# Fitting a nanobody to a nitrite reductase small subunit

How do you grip a surface of loops and strands where charged groups, nonpolar side chains and exposed backbone all ask for different partners? That is the problem this site on the small subunit of nitrite reductase (NAD(P)H), from an Acidimicrobiales bacterium, poses for our nanobody. Every structure and binding effect here is inferred by computation, not observed.

Our target: MSRWIRVVPTDDLIEGRGVCGLVGESCVAVFRLPGGSFAAVGGIDPRSGANVMAHGLTGSVEVDGQDVAFVASPLDKHRYRLDTGDALASDEPGLGCWPFRVVDDIVEVAAAVGEWVAPGPVVG

Our starting nanobody: DVQLQASGGGSVQAGGSLRLSCVASQNDLELFVLGWYRQVPGSQRERVALIFFETPTYAGSVEGRFTISRDNAKNSIYLQMNNLKPEDSAVYYCRANGPKSYWGQGTQVTVSS

Predicted starting complex, target first:
Amino acid sequence: MSRWIRVVPTDDLIEGRGVCGLVGESCVAVFRLPGGSFAAVGGIDPRSGANVMAHGLTGSVEVDGQDVAFVASPLDKHRYRLDTGDALASDEPGLGCWPFRVVDDIVEVAAAVGEWVAPGPVVG
Amino acid sequence: DVQLQASGGGSVQAGGSLRLSCVASQNDLELFVLGWYRQVPGSQRERVALIFFETPTYAGSVEGRFTISRDNAKNSIYLQMNNLKPEDSAVYYCRANGPKSYWGQGTQVTVSS
Repeated sequence: MSRWIRVVPTDDLIEGRGVCGLVGESCVAVFRLPGGSFAAVGGIDPRSGANVMAHGLTGSVEVDGQDVAFVASPLDKHRYRLDTGDALASDEPGLGCWPFRVVDDIVEVAAAVGEWVAPGPVVG
Repeated sequence: DVQLQASGGGSVQAGGSLRLSCVASQNDLELFVLGWYRQVPGSQRERVALIFFETPTYAGSVEGRFTISRDNAKNSIYLQMNNLKPEDSAVYYCRANGPKSYWGQGTQVTVSS
């Protein structure tokens, strides 16, 4: 029983360019953040239902004296925090977030409890 | 279906301290982004502190006074609140955030002048 899904090598992640991966039944967008860390948020834009968030524009904004990395939907520019997946506008649906780890220079993302590992070939 | 049980609220004079606790029904809190939020009636729920893996972040209004921590062996997260001010009065909610969010029931903190 596997809870961790290999998604993308760290060398394939560039700041500002997300990678979409299938984690269980969920489309997950993985981003490299400033400072060398990563984020894994939902790939589905909650306002449109389209799987577009990996292609969103990333940036930073100051909130309460702290820099917050975000991704903006390419469809309507609504912004979502990369640390939590929450919409920057309060009380709106967010992307969700997925725990991740780096093992042997691969970003692995946790499948939701009870989800099955999706089989699939990986093109090298 | 993670259930979170928050506790540790109460009444305290300004300058005092409280420690909030939140216990999860599921093992493995390390798979979540954990946090504390607070809400006063009529306002939106606001972020107080998050902990992502080992790295905490704080709202500016509480930085230096509040400390979030976790104990994975006890399935618990904590918020140590020092030098409390009347504006810290609120219901405090813990959160386990992942593909879905799970919220505790809240615990009231009241700080008197």

Numbering runs sequentially along each chain, not by an antibody convention. Mutations are always in the binder, and each round builds on the reference, the best design so far.

## Y58Q and G98Y

The short version for Y58Q with G98Y: predicted binding is worse. In the reference, Y58 in CDR2 grazes target Q66, and G98 in CDR3 makes a backbone-to-backbone hydrogen bond with target C97. The variant cannot be placed reliably. A ring may crowd that close approach, but either mutation could be responsible.

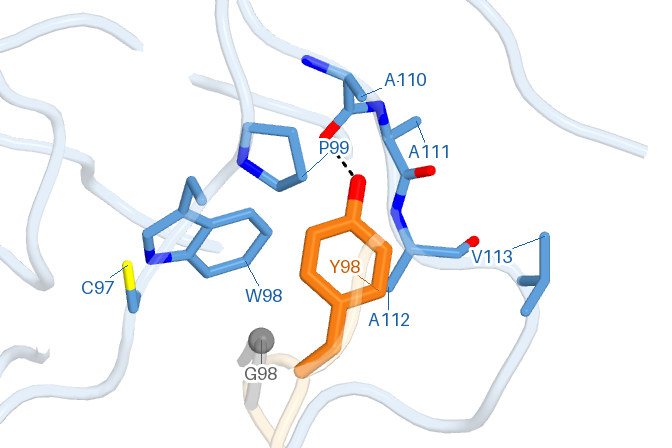
G98Y near target C97, W98 and P99, with the old side chain gray, the new one orange and target residues blue. Throughout, dashed lines are the polar contacts of just the one model drawn; the discussion ignores those that don't recur across predictions.

## L31G and G98S

Predicted binding verdict, L31G with G98S: worsened. L31 in CDR1 rests against target R3 and P99. Glycine removes that nonpolar surface, while serine adds a side chain at the backbone contact with target C97. No dependable pose emerges, and we keep the starting design.

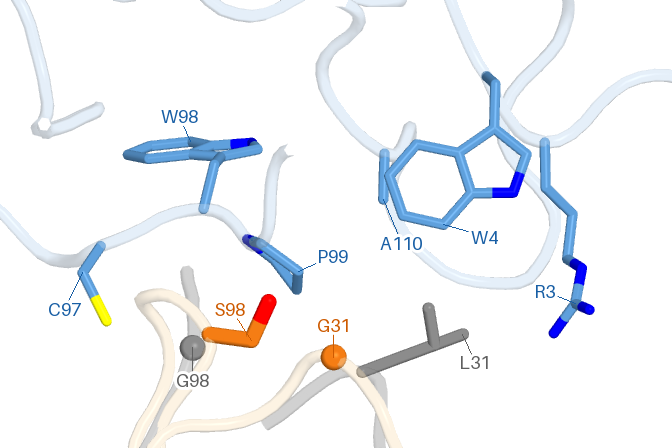
L31G and G98S laid onto the earlier pose, near target R3, C97 and P99.

## E30D and F53G

If the binder takes on E30D and F53G, its engagement is predicted to improve. Neither old residue holds a steady contact. Now D30 in CDR1 brushes target S2, P99 and A110, while G53 in CDR2 stays free. The pose shifts, bringing binder L31 against target S2 and binder N97 against target C97. Perhaps trimming side chains lets the binder settle. We carry both forward.

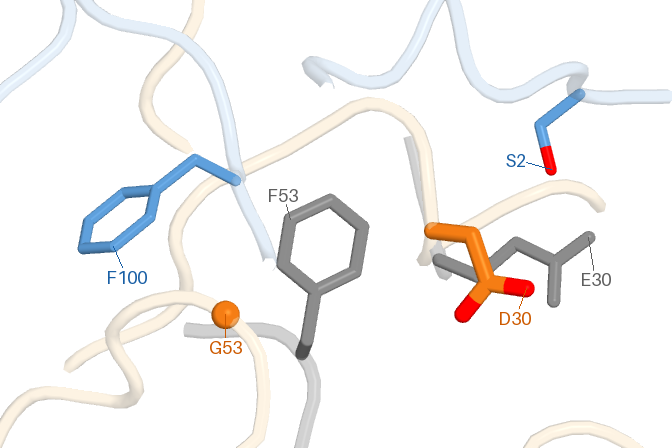
E30D and F53G near target S2 and F100, with the old binder laid onto the new pose.

## D30E and N97L

The D30E and N97L changes seem to hurt predicted binding. E30 reaches a hydrogen bond with target W4. In CDR3, L97 touches target T84 and C97, but its hydrocarbon side chain cannot hydrogen-bond, and N97's bond to the T84 backbone disappears. The pose moves, and binder L31 leaves target A111. Gaining one hydrogen bond apparently does not cover these losses.

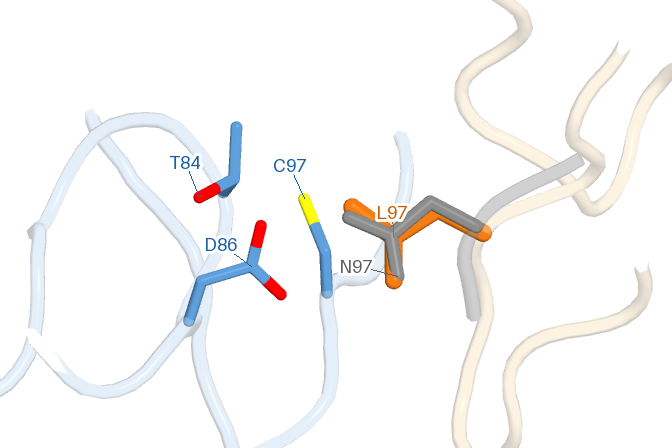
N97L beside target T84, D86 and C97.

## G53K and G98M

With G53K and G98M, the modelled association deteriorates sharply. Long side chains replace two glycines, one without a steady contact and one bonded to target C97. Crowding is plausible, but with no trustworthy pose we cannot locate it.

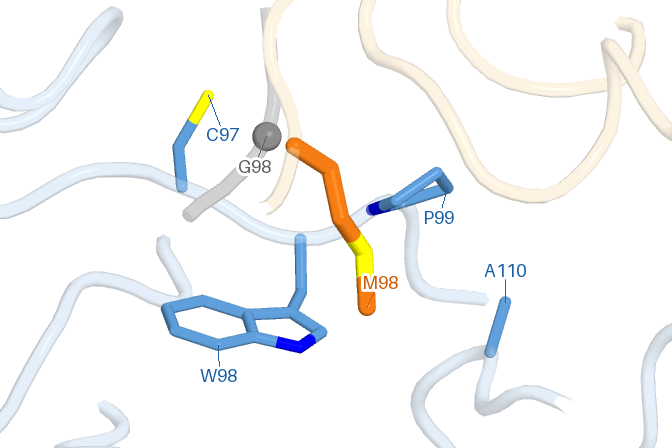
G98M laid onto the earlier pose, near target C97, W98 and P99.

## R95N and P99F

The short version for R95N with P99F: much worse predicted binding. In CDR3, R95 forms a salt bridge with target D86, and P99 lies against target W98. We remove the charge and enlarge the ring together, and the model finds no convincing arrangement.

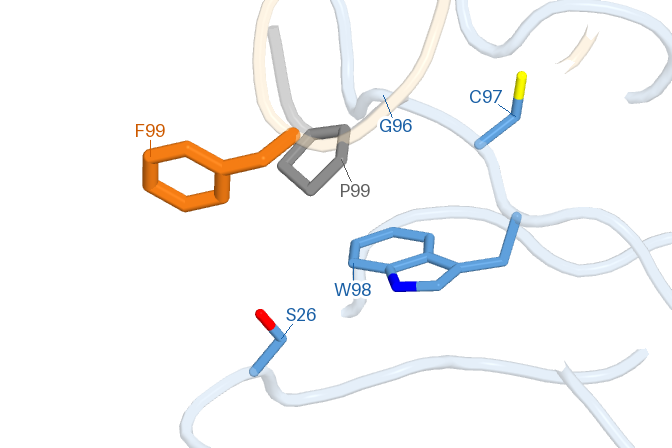
P99F laid onto the earlier pose, near target G96, C97 and W98.

## G98S

Predicted binding verdict, G98S alone: worsened. Serine touches target P99, but the backbone bond to target C97 is gone. As the pose shifts, binder P99 gains target G96 and A112, while binder L31 loses target A111 and A112. Even a small side chain seems to disturb the backbone pairing, which fits the earlier substitutions here.

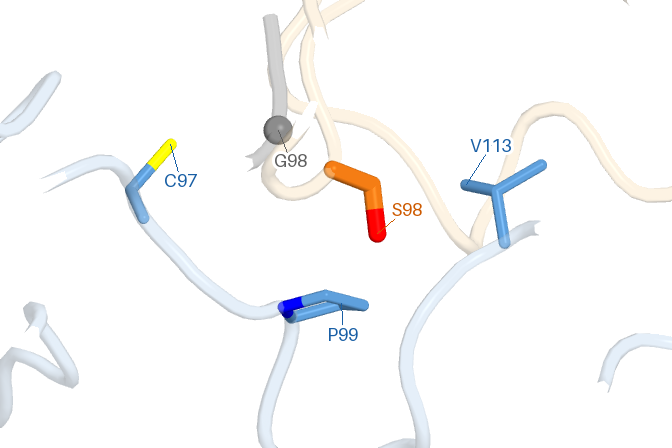
G98S beside target C97, P99 and V113.

## F52N

If the binder takes on F52N, its predicted engagement is greatly enhanced. In CDR2, F52 leans on target D83 and F100. Asparagine keeps the F100 contact and adds a hydrogen bond to its backbone. Binder Q44 also bonds to target S90, and binder L50 meets target T84. A compact amide probably suits this partly polar spot better than a ring. This becomes the reference.

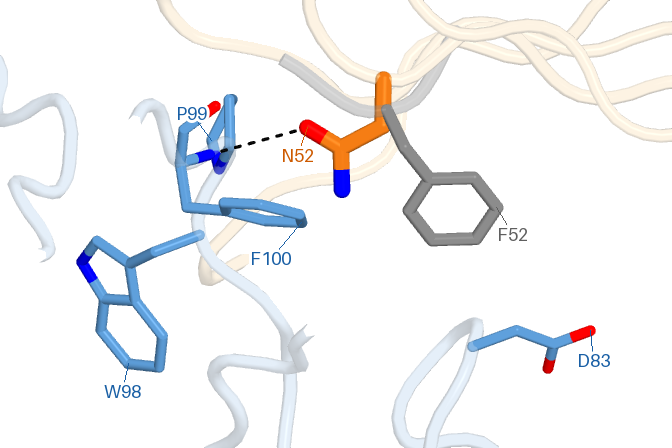
F52N among target D83, W98, P99 and F100.

## D30K and R95S

The D30K and R95S changes seem to hurt predicted binding badly. One reverses a charge lightly touching target S2, P99 and A110; the other removes the partner of target D86. The pose becomes uncertain. We may suspect the salt bridge, but this pair cannot isolate it.

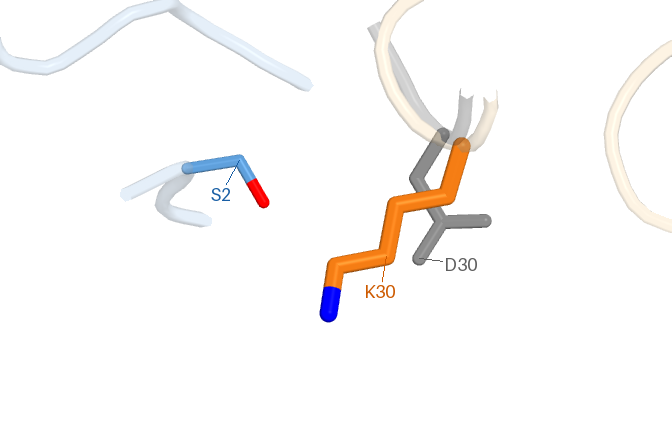
D30K laid onto the earlier pose, near target S2.

## V33F and N52Y

With V33F and N52Y, the modelled association deteriorates markedly. V33 in CDR1 sits against target C97 and P99, and phenylalanine adds target W98. But Y52 trades the F100 contacts for target P99, and hydrogen bonds vanish from binder D28 to target S2 and from binder Q44 to target S90. The extra bulk may push other contacts apart.

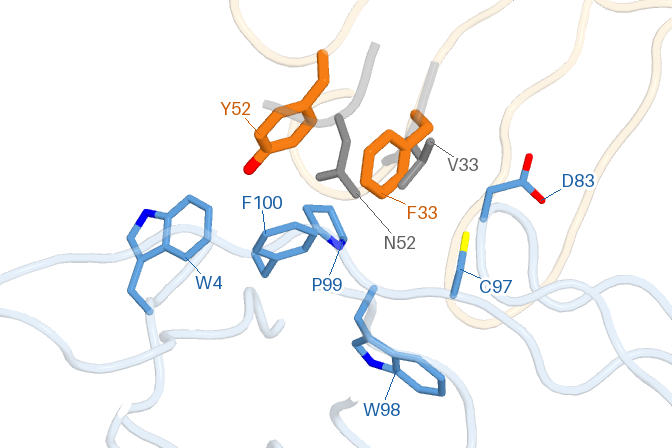
V33F and N52Y near target C97, W98, P99 and F100.

## L50I and G98D

The short version for L50I with G98D: far worse predicted binding. In CDR2, I50 keeps leucine's contacts with target D83 and T84. D98 abandons target C97, touching A112 and bonding to the V113 backbone instead. Binder L31, R47 and N52 find new contacts, but binder D28 and L31 lose target S2. Losing the glycine is the likelier cause.

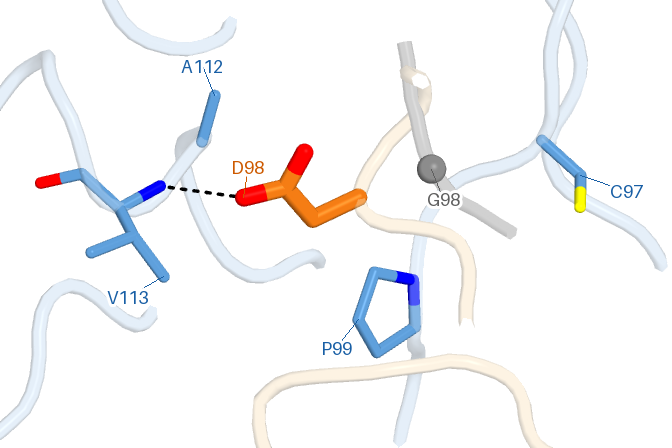
G98D near target C97, A112 and V113.

## P56I and P99L

Predicted binding verdict, P56I with P99L: improved. Position 56 in CDR2 has no steady contact either way, and L99 takes over proline's nonpolar contact with target W98. Binder E54 gains target R101, while binder L50 loses target T84. The contacts do not clearly explain the gain. Both mutations enter the reference.

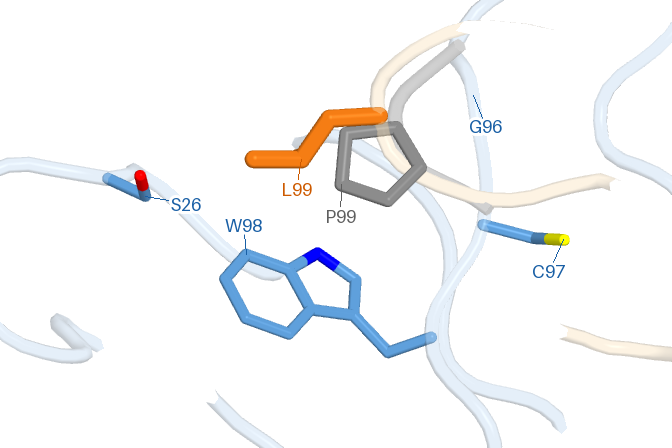
P99L near target S26, G96, C97 and W98.

## D28G and L50I

If the binder takes on D28G and L50I, its predicted engagement is impaired. D28 in CDR1 hydrogen-bonds to the backbone of target M1 and S2 and to the S2 side chain. Glycine loses all of that, and I50 lets go of target D83. Binder D30 picks up a bond to S2, apparently too little to compensate.

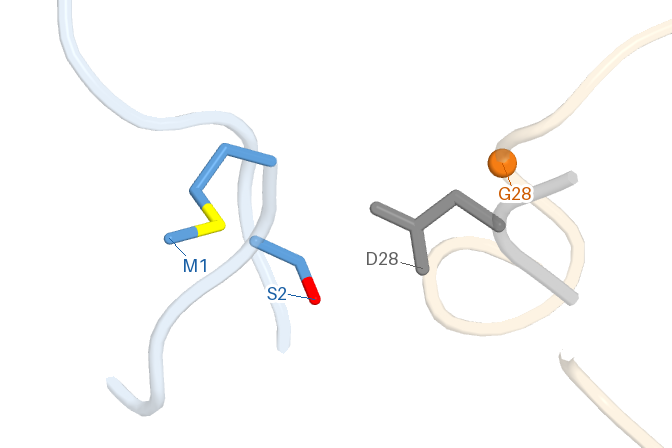
D28G beside target M1 and S2.

## D30N and L50I

The D30N and L50I changes seem to do little to predicted binding, so the reference stays. N30 skims target S2, P99 and A110 just as aspartate does, and I50 only brushes target D83. The charge at 30 looks dispensable, and the tolerance of I50 points toward D28G as the previous round's problem.

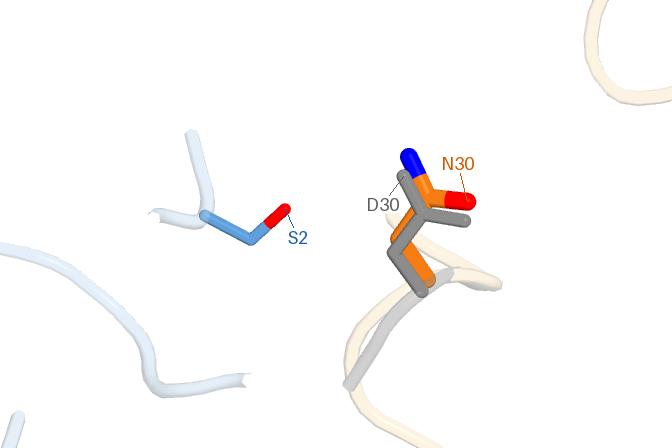
D30N near target S2.

## R95N

With R95N alone, the modelled association deteriorates steeply. Short, neutral asparagine cannot replace the salt bridge to target D86. It holds no steady contact, and the pose shifts. Arginine's reach and charge probably anchor CDR3, consistent with both earlier pairs that remove it.

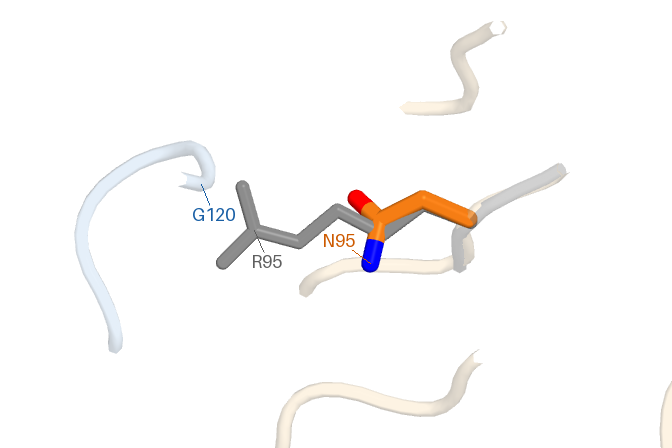
R95N with the old binder laid onto the new pose, and target G120 drawn.

## Y58N

The short version for Y58N: essentially no predicted change. In the current pose, neither residue holds on to the target, so the ring probably has little to contribute. We keep the reference.

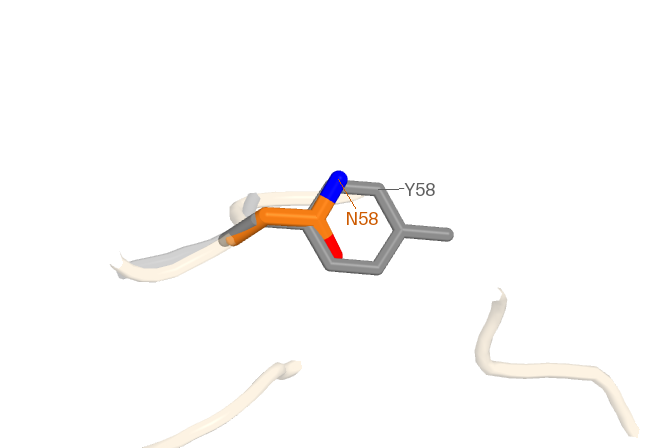
Y58N, with no target residue close enough to draw.

## N52W and G53T

Predicted binding verdict, N52W with G53T: worsened. W52 still touches target F100 and bonds to its backbone, and adds target P99. T53 presses on target W4, which glycine only grazes. Yet binder E54 loses target R101. The F100 hydrogen bond is evidently not enough; small size in this loop may matter too.

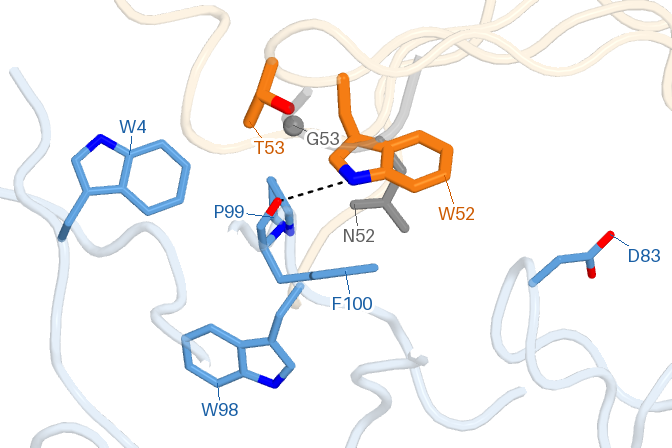
N52W and G53T near target W4, P99 and F100.

## V33Y

If the binder takes on V33Y, its predicted engagement is severely impaired. Valine fits against target C97 and P99, whereas tyrosine leaves no credible pose. Taken with the V33F pair, this suggests too little room for an aromatic ring.

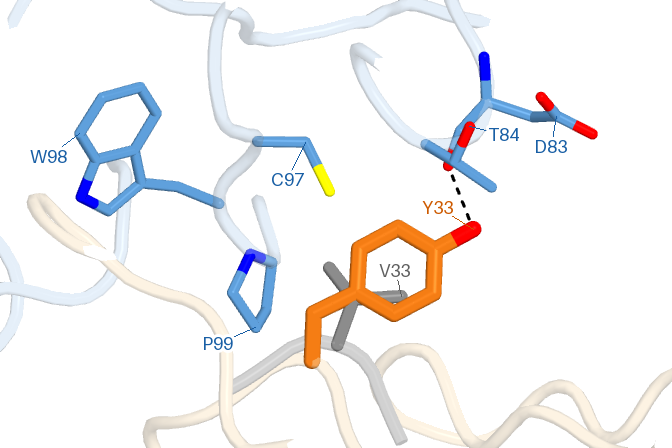
V33Y near target T84, C97 and P99.

## Y58L and L99P

The Y58L and L99P changes seem to help predicted binding. Position 58 still has no steady contact, and the restored proline meets target W98 as leucine does. The contacts offer no explanation, and neither mutation can claim the credit alone. We keep both.

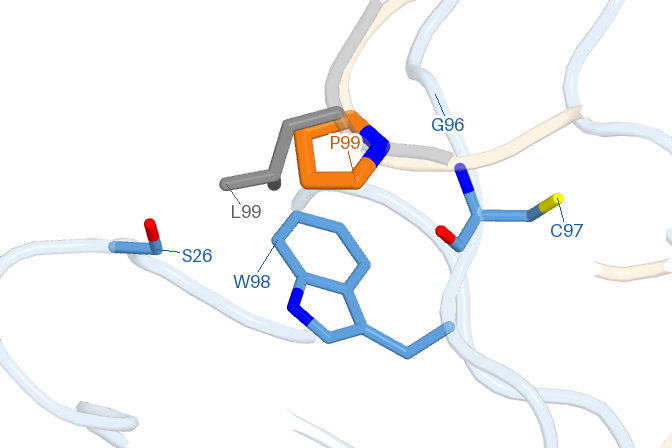
L99P near target G96, C97 and W98.

## The resulting design

That variant is the best overall. It carries E30D, F52N, F53G, P56I and Y58L, has a confidently modelled interface, and is predicted to bind far better than the start.

Its sequence: DVQLQASGGGSVQAGGSLRLSCVASQNDLDLFVLGWYRQVPGSQRERVALINGETITLAGSVEGRFTISRDNAKNSIYLQMNNLKPEDSAVYYCRANGPKSYWGQGTQVTVSS

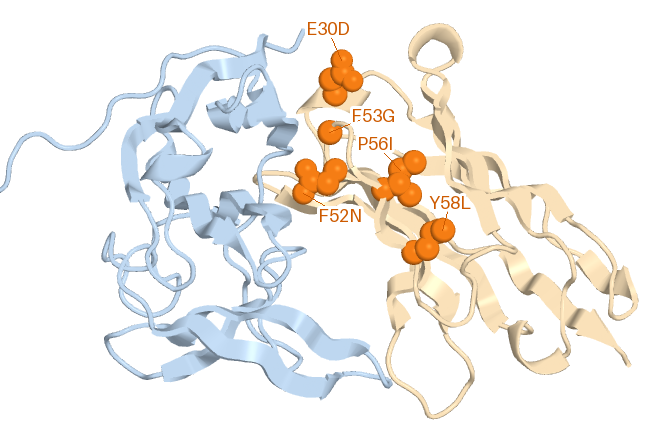
The whole final complex, target pale blue and binder pale orange, with side chains that differ from the start as orange spheres.

## What this target wants

The predictions favor a binder that lies close along the target's C97 to F100 stretch. In CDR3, that means arginine at 95 for target D86, glycine at 98 for backbone pairing with target C97, and probably asparagine at 97 for the target T84 backbone. Proline or leucine at 99 can cover target W98.

In the other loops, they favor a small polar residue at 52 for target F100, compact valine at 33 and, less firmly, glycine at 53, aspartate at 28 for target S2 and leucine at 31 for target A111 and A112. Framework R47 adds a salt bridge to target D83, though it sits near the like-charged target R81 and remains untested. Position 58 looks permissive.

What they disfavor is removing the arginine at 95, adding a side chain at 98, or placing aromatic rings at 33 or 52.